Side-chain edits in an antibody Fv against a bacterial regulator

The target, a probable transcriptional regulator from Pseudomonadota: MENTTKPLTARAVFARNLRIARRLHDVSQEALALQAGMSRTYVSEIERGERNVSIDNMGALADALGVALRDLVDPEMFGGLLDKANK

The starting Fv: VH: QVQLVQSGAEVKKPGSSVKVSCKASGGSFSRYTIHWVRQAPGQGLEWMGGILPIYGTTDYNQRFKGRVTITADESTSTAYMELSSLRSEDTAVYYCARDLLPSFKLVVFAYWGQGTLVTVSS VL: DIVMTQTPLSLSVTPGQPASISCRSSQSLVLGLVSNGVHWYLQKPGQSPQLLIYFVSNRASGVPDRFSGSGSGTDFTLKISRVEAEDVGVYYCMQALQSPYTFGQGTKLEIK

Predicted starting complex, target first:
């Protein structure tokens, strides 16, 4: 409960939202990496919150998924509904 | 739990306008798009347009652009659809629907109002 | 506008038997890596539409596992493994890839 009220870092928001958006569209990390011109390892590290991702790379990932970059950096994107459904 | 409650049925004359309300409860209003879908008697579903309340951005089906205006009032969690210059072929049930996700793209109509019958009779 | 064409437009099914509904788009539904911008709705008699399947293959909350969806590109399918009486209604596919969002004509499912 208390942990869910603490603001996520920008890196954590992007990592979470990228993973959720990718999985909702049934896209593998390898396919996303190929389309975005990145290694699968790099995409995996991004989704685990282990990379400081440049704005150009964030844009490339958004374009590859066909989603708006603002949705990937929105801390309320995919919030309570999907998280509650996955409990 | 997300619920959408619409205003009641209306009978209108040709050439007039109608404004249907859709009050949302349960969860965030401002970050989820609200859309309007109509269904003429015995017919299928037709998307009219939608709004993202937090930015006030709208997207309209070109068929209705110029006659339909969609607005939202964040303070009351209520969306509105106004259809002007009514004709008999506008007789339909008008539904509001809310997106599953807080995204303006690739919308999923997860929650639906009960529908509002608008009858346009000469 | 993207046209969604459903077949058949009407089904009469003996309870316990399978049903299959096809939805075909007038153009490929692919944007980047996204190829699953198709959803299915059920409108039971006298009711509002309800979400059944989203992003081709994901069941909405409370939807029984006898419903499944599949497809990509231009061809999408909804399957019911064993039809029950409560499944009666009109099934609509919808593409959400490109505005204006468009529905198929509907497939009316009846019990024989």

Binder residues carry H: or L: for the heavy or light chain, and target residues have no prefix. Numbering is sequential along each chain and follows no antibody scheme. Every structure and outcome here is a computed prediction, with no experimental affinity data behind it.

The site combines helices and loops. CDR-H3 lies against M77, F78 and L81 and hydrogen-bonds to D71, while CDR-H1 meets the acidic D74 and E76, and CDR-H2 touches R70. The light chain covers L24 and H25, with CDR-L1 extending to V27, L32, Q35, A64 and L65. Each mutant is made from and compared with the incumbent, the best design so far.

1. H:L101→F replaces a CDR-H3 leucine that rests against F78. When this edit is modeled, the complex is greatly stabilized, and the mutant becomes the incumbent. The ring reaches L24, M77, F78 and L81, and H:L106 gains contact with V67, M77 and F78. Phenylalanine probably fills a hydrophobic hollow that leucine only partly occupies.

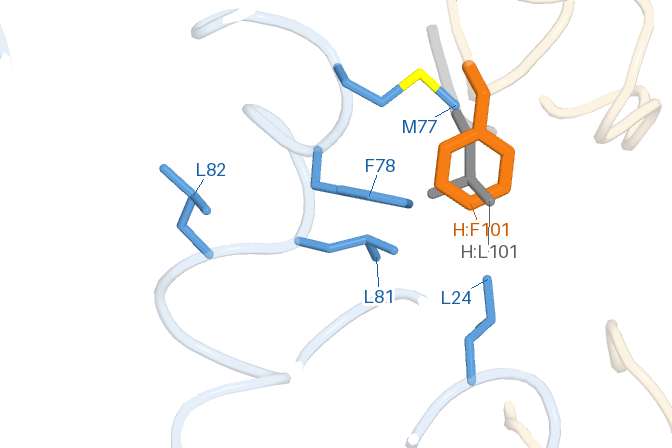
H:L101→F, with the old side chain gray, the new one orange, and target residues L24, M77, F78, L81 and L82 blue. Each close-up shows one of several predicted models, with close polar atoms joined by dashes; the text goes by what most predictions agree on, which may be fewer bonds.

2. H:F101→V shrinks that ring to a short branched group, and H:K105→R changes a CDR-H3 lysine lying against V67. Following these edits, the Fv is predicted to bind more weakly. Valine keeps only F78 and L81, arginine just grazes G66, H:S103 loses its hydrogen bond to D71, and H:L106 leaves V67 and M77. An underfilled hollow is plausible, though either edit may contribute.

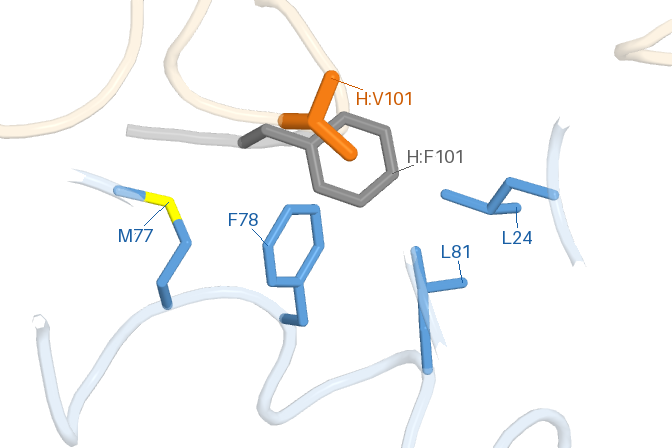
H:F101→V among L24, M77, F78 and L81.

3. H:F101→Y adds a hydroxyl to the ring seated among L24, M77, F78 and L81. Once tyrosine is in the sequence, affinity is expected to be far lower. No reliable bound arrangement emerges, so the cause must be inferred: the hydroxyl may crowd the hollow or be buried without a hydrogen-bond partner.

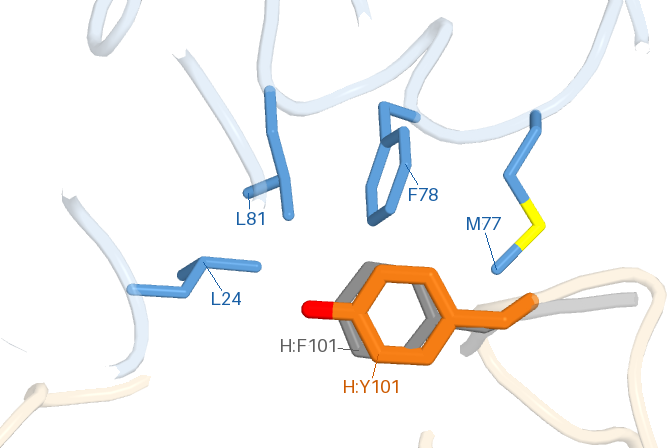
H:F101→Y with L24, M77, F78 and L81.

4. H:F101→M offers the same hydrophobic cluster a flexible side chain in place of the ring. With this edit, the modeled Fv binds far less readily. Methionine reaches L24, M77 and F78 but misses L81. H:L106 loses M77, and L:L33 loses A31 while gaining a backbone hydrogen bond to A64. Hydrophobicity alone seems insufficient, and the ring's flat, rigid shape probably matters.

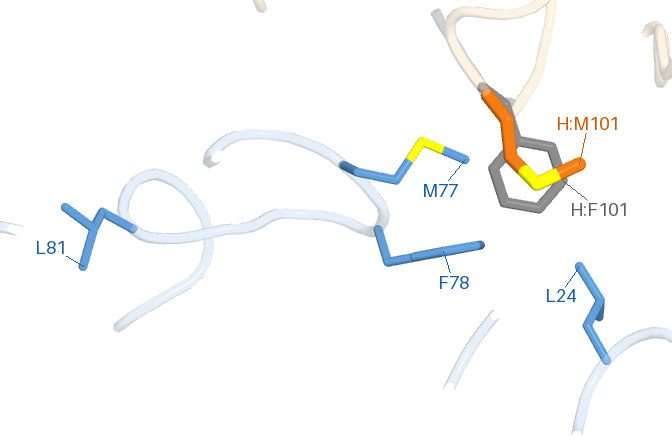
H:F101→M beside L24, M77, F78 and L81.

5. H:K105→W replaces the lysine on V67, and L:S61→Q lengthens a CDR-L2 serine that only brushes K84. For this binder, the pair is predicted to hinder binding severely. The complex cannot be modeled with confidence. Tryptophan may be too bulky for this part of CDR-H3, but its effect is not separated from the glutamine's.

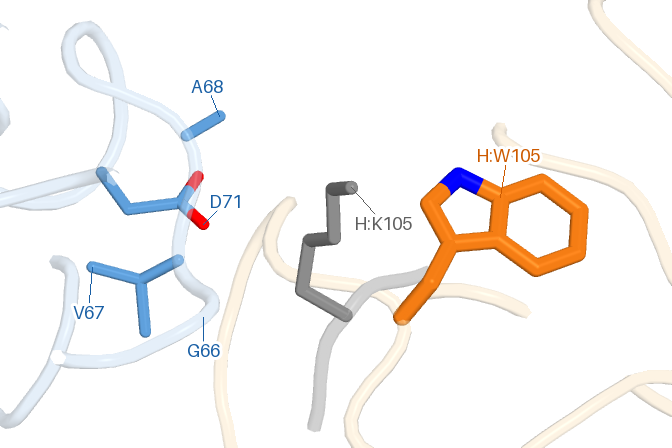
H:K105→W, laid onto the incumbent's pose, near G66, V67, A68 and D71.

6. H:K105→P changes the same lysine on V67, while L:L33→I alters a CDR-L1 leucine touching V27, A31, L32, Q35 and A64. When both are modeled, the complex is strongly destabilized, and its geometry is uncertain. Proline restricts the backbone and removes an amide hydrogen, which could distort CDR-H3 here. The pair cannot tell us what isoleucine does alone.

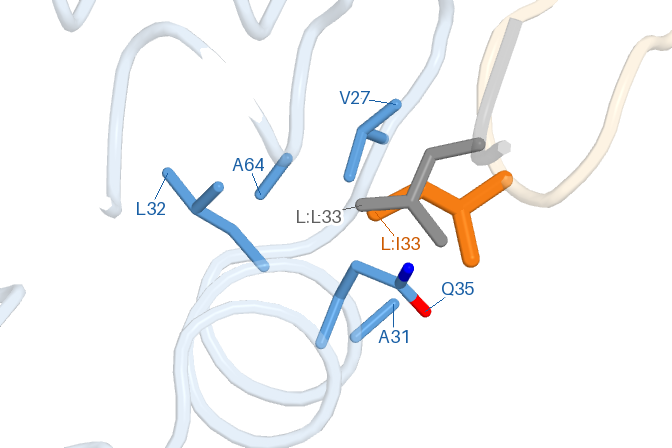
L:L33→I with V27, A31, L32, Q35 and A64.

7. H:S103→G removes a CDR-H3 side chain that hydrogen-bonds to D71 and leans on M77. Following this edit, computed binding is weaker. Glycine retains only a glancing contact with D71. The serine hydroxyl suits a carboxylate partner, and its loss is the likely cost, perhaps along with added loop flexibility.

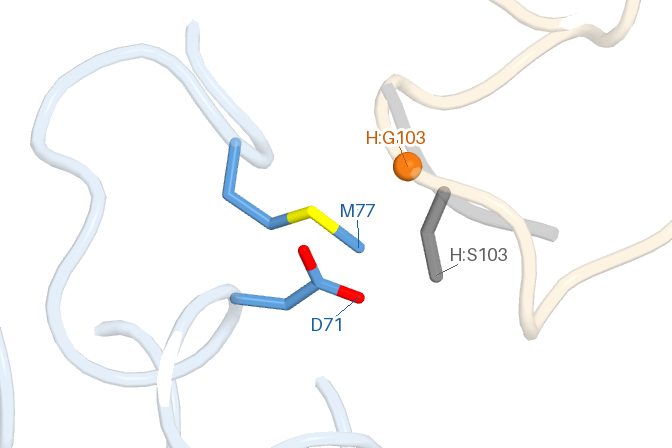
H:S103→G next to D71 and M77.

8. H:F104→P in CDR-H3 and L:V56→K in CDR-L2 change residues with no lasting hold on the target. Once they are in the sequence, predicted affinity is higher, and both pass into the new incumbent. Proline lightly touches R70, and lysine just reaches D26. These faint contacts explain little. Proline may steady the loop and lysine may add attraction to the aspartate, but neither can be credited alone.

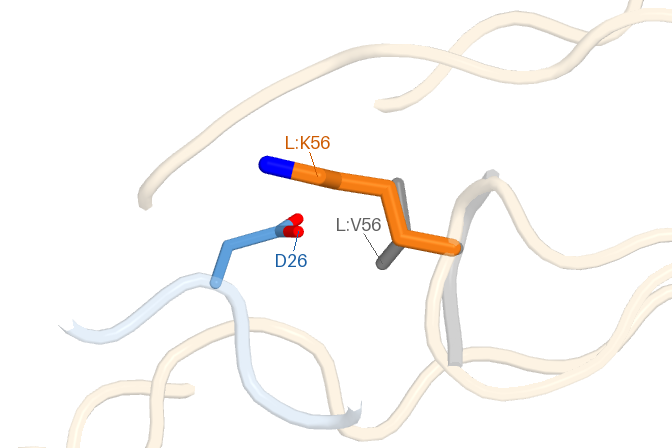
L:V56→K near D26.

9. H:R31→N removes the CDR-H1 arginine that forms salt bridges with D74 and E76, and H:S103→Y enlarges the serine at D71 and M77. So edited, the Fv is expected to bind far less readily. Its placement on the target is unreliable. Lost charge pairing and crowding around the tyrosine are both reasonable suspects.

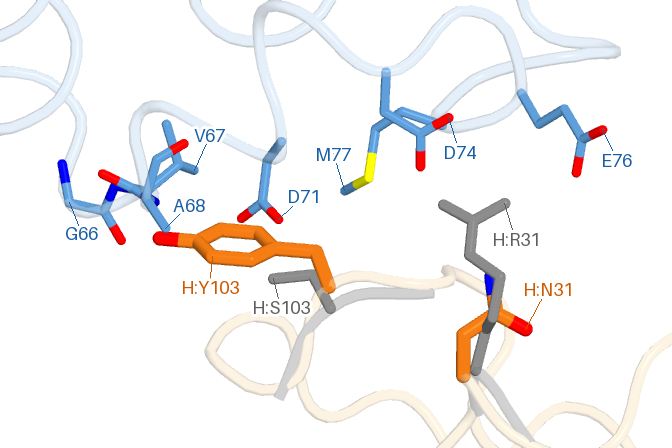
H:S103→Y and H:R31→N, laid onto the incumbent's pose, with target residues including D71, D74, E76 and M77.

10. L:N36→E changes a CDR-L1 asparagine that lies against H25 and hydrogen-bonds to it and to the L24 backbone. L:N58→T changes a CDR-L2 residue that skims L24. For this binder, the edits greatly hinder predicted binding, and no dependable structure results. Glutamate cannot donate a hydrogen bond as asparagine does, and nearby D26 may repel it, although threonine could share the blame.

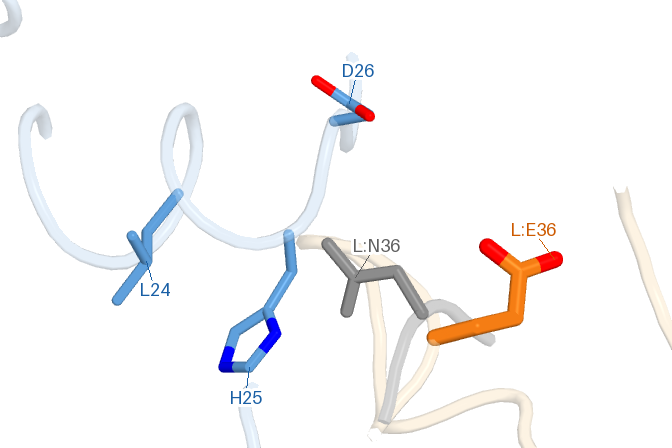
L:N36→E, laid onto the incumbent's pose, beside L24, H25 and D26.

11. H:P102→L replaces a CDR-H3 proline resting on M77, and H:L106→V shortens a leucine touching V67, M77 and F78. When the pair is modeled, the complex is greatly destabilized. The new contacts cannot be assigned with confidence. Freeing the backbone while trimming hydrophobic reach may unsettle the loop that presents H:F101.

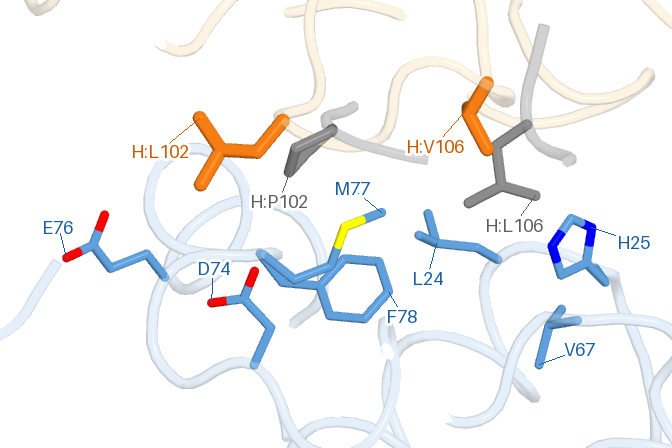
H:P102→L and H:L106→V with target residues including V67, E76, M77 and F78.

12. H:F101→L restores leucine where the ring meets L24, M77, F78 and L81, and L:Y54→G strips away a framework tyrosine that contacts L24. Following these edits, the Fv is predicted to bind much more weakly, with no trustworthy pose. This agrees with mutant 1's preference for phenylalanine, leaving the separate cost of losing tyrosine unknown.

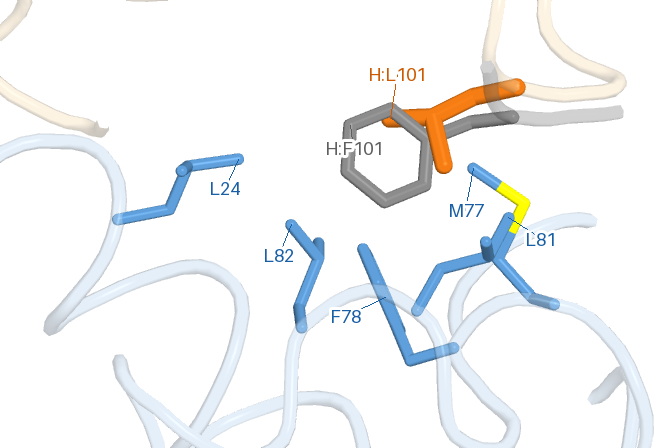
H:F101→L among L24, M77, F78, L81 and L82.

13. H:P102→Q replaces the proline on M77, and L:L33→W enlarges the leucine among V27, A31, L32, Q35 and A64. Once both are present, expected affinity is far lower. The model settles on no clear binding mode. Glutamine may loosen CDR-H3, tryptophan may overfill the space between the helices, or both.

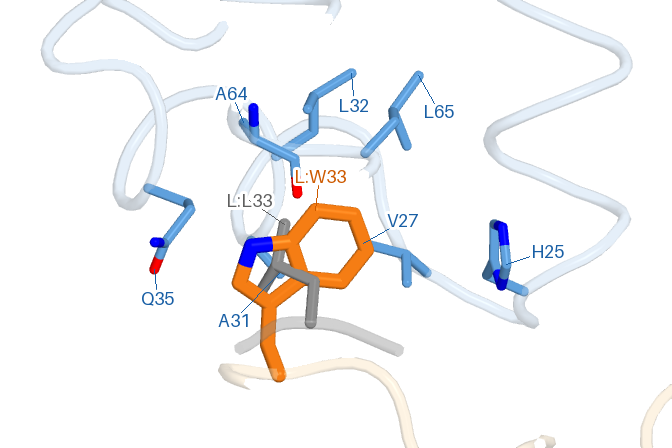
L:L33→W with target residues including V27, L32, Q35, A64 and L65.

14. H:P102→N again changes the proline on M77, and L:V34→H replaces a CDR-L1 valine against H25. With these edits, the modeled Fv binds much less readily. Asparagine keeps M77 and hydrogen-bonds to the E76 backbone, while histidine contacts V27 instead of H25. L:L33 and L:N58 gain hydrogen bonds to the backbones of A64 and L24, respectively, and H:K105 leaves V67. The contacts do not readily explain so large a loss.

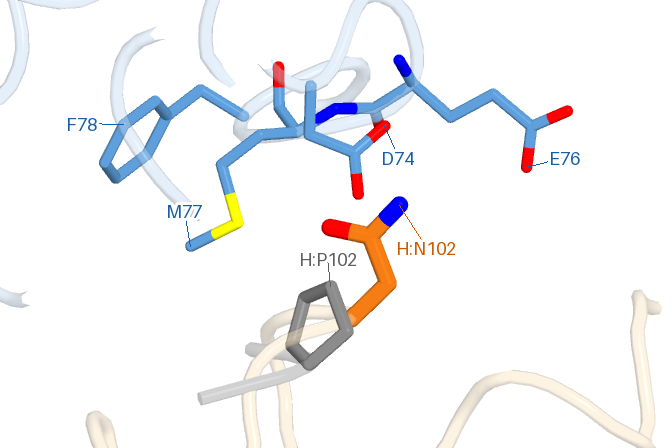
H:P102→N near D74, E76, M77 and F78.

15. H:K105→D reverses the charge of the residue on V67, and L:L33→V shortens the leucine spanning V27, A31, L32, Q35 and A64. For this binder, the combination is computed to hinder binding. Aspartate hydrogen-bonds to the A68 backbone but sits close to the negative D71, and valine loses L32 and A64. Repulsion or thinner packing may outweigh the light chain's new contacts with L24, H25 and L65.

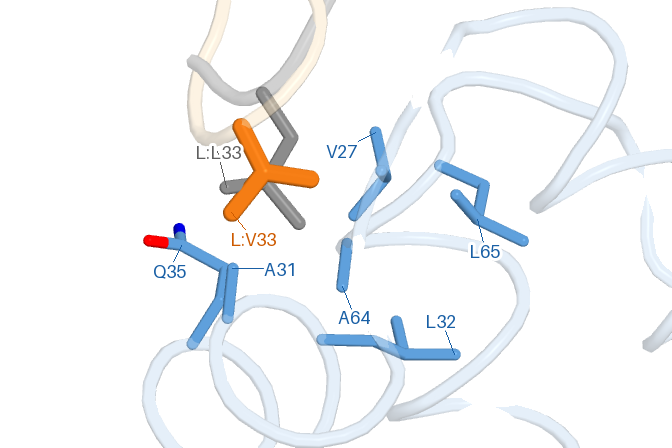
L:L33→V with V27, A31, L32, Q35, A64 and L65.

16. H:R31→Y replaces the arginine paired with D74 and E76, and L:F55→W enlarges a CDR-L2 ring lying on L24 and H25. When these are modeled, the complex is strongly destabilized. Tyrosine finds no persistent contact, whereas tryptophan keeps the old ring's partners. The missing salt bridges are the likelier cause, though the edits are not tested apart.

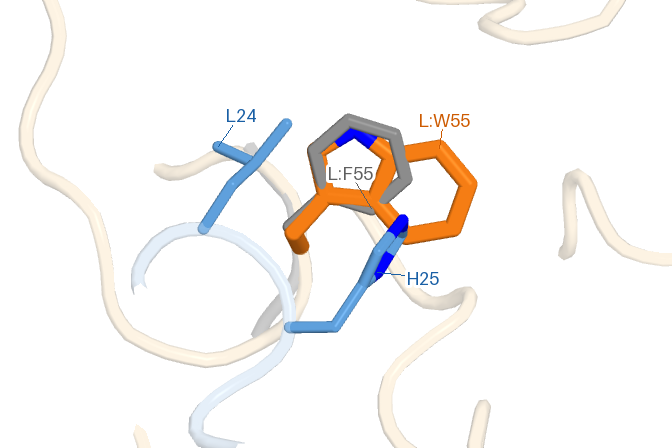
L:F55→W against L24 and H25.

17. L:L33→I reshapes the leucine at V27, A31, L32, Q35 and A64, and L:N36→Y replaces the asparagine hydrogen-bonded to L24 and H25. Once both are in the sequence, predicted affinity is higher, and this mutant becomes the incumbent. Isoleucine keeps V27 and Q35, and tyrosine lies against H25 without the old hydrogen bonds. L:V34 gains L65, and the L:S35 backbone now hydrogen-bonds to both the backbone and side chain of H25. The benefit may come from CDR-L1 reseating as a whole.

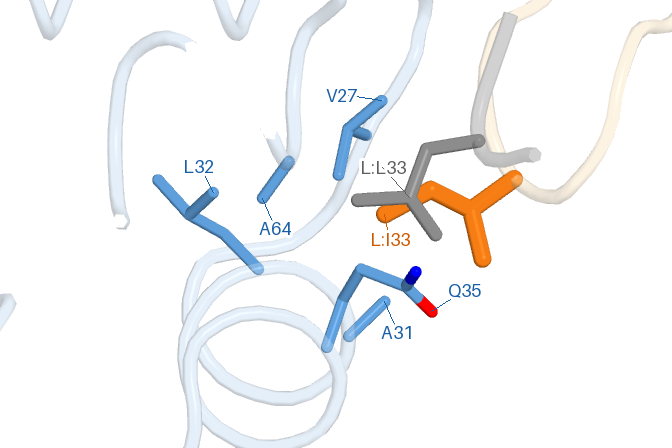
L:L33→I beside V27, A31, L32, Q35 and A64.

The best design overall is mutant 17, which carries H:L101→F, H:F104→P, L:L33→I, L:N36→Y and L:V56→K. It is predicted to bind far better than the start, through a confidently modeled interface in which L:K56 forms a salt bridge with D26.

Its sequence: VH: QVQLVQSGAEVKKPGSSVKVSCKASGGSFSRYTIHWVRQAPGQGLEWMGGILPIYGTTDYNQRFKGRVTITADESTSTAYMELSSLRSEDTAVYYCARDLFPSPKLVVFAYWGQGTLVTVSS VL: DIVMTQTPLSLSVTPGQPASISCRSSQSLVLGIVSYGVHWYLQKPGQSPQLLIYFKSNRASGVPDRFSGSGSGTDFTLKISRVEAEDVGVYYCMQALQSPYTFGQGTKLEIK

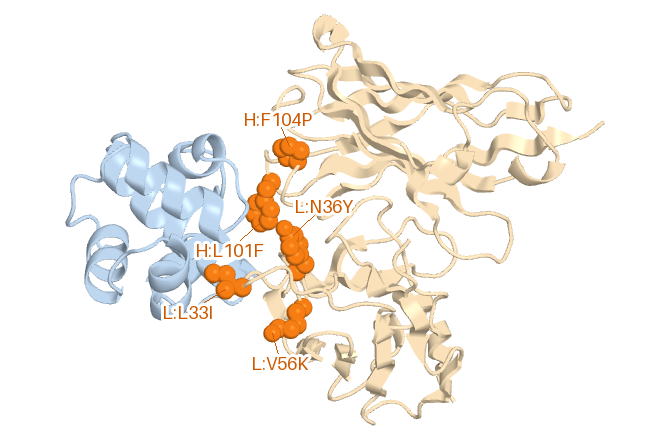
The whole final complex, with the target pale blue, the binder pale orange, and side chains that differ from the start as orange spheres.

The predictions favor a hydrophobic center with matched polar groups around it. The clearest preference is phenylalanine at H:101, against L24, M77, F78 and L81, where leucine, methionine and tyrosine each fare much worse. Serine at H:103, bonding to D71, is also preferred to glycine in a direct comparison.

The remaining preferences rest on paired edits and are less certain. The predictions favor keeping H:P102 and H:L106 against M77, along with positive side chains at H:31 for D74 and E76, at L:56 for D26, and lysine at H:105 beside V67. They accept proline at H:104. On the light chain, they favor medium-sized aliphatic residues at L:33 and L:34, and aromatic rings at L:36, L:54 and L:55 around L24 and H25. They argue against acidic residues near D71 or D26, and against bulky rings at H:103, H:105 or L:33. Extra hydrogen bonds alone do not ensure better predicted binding.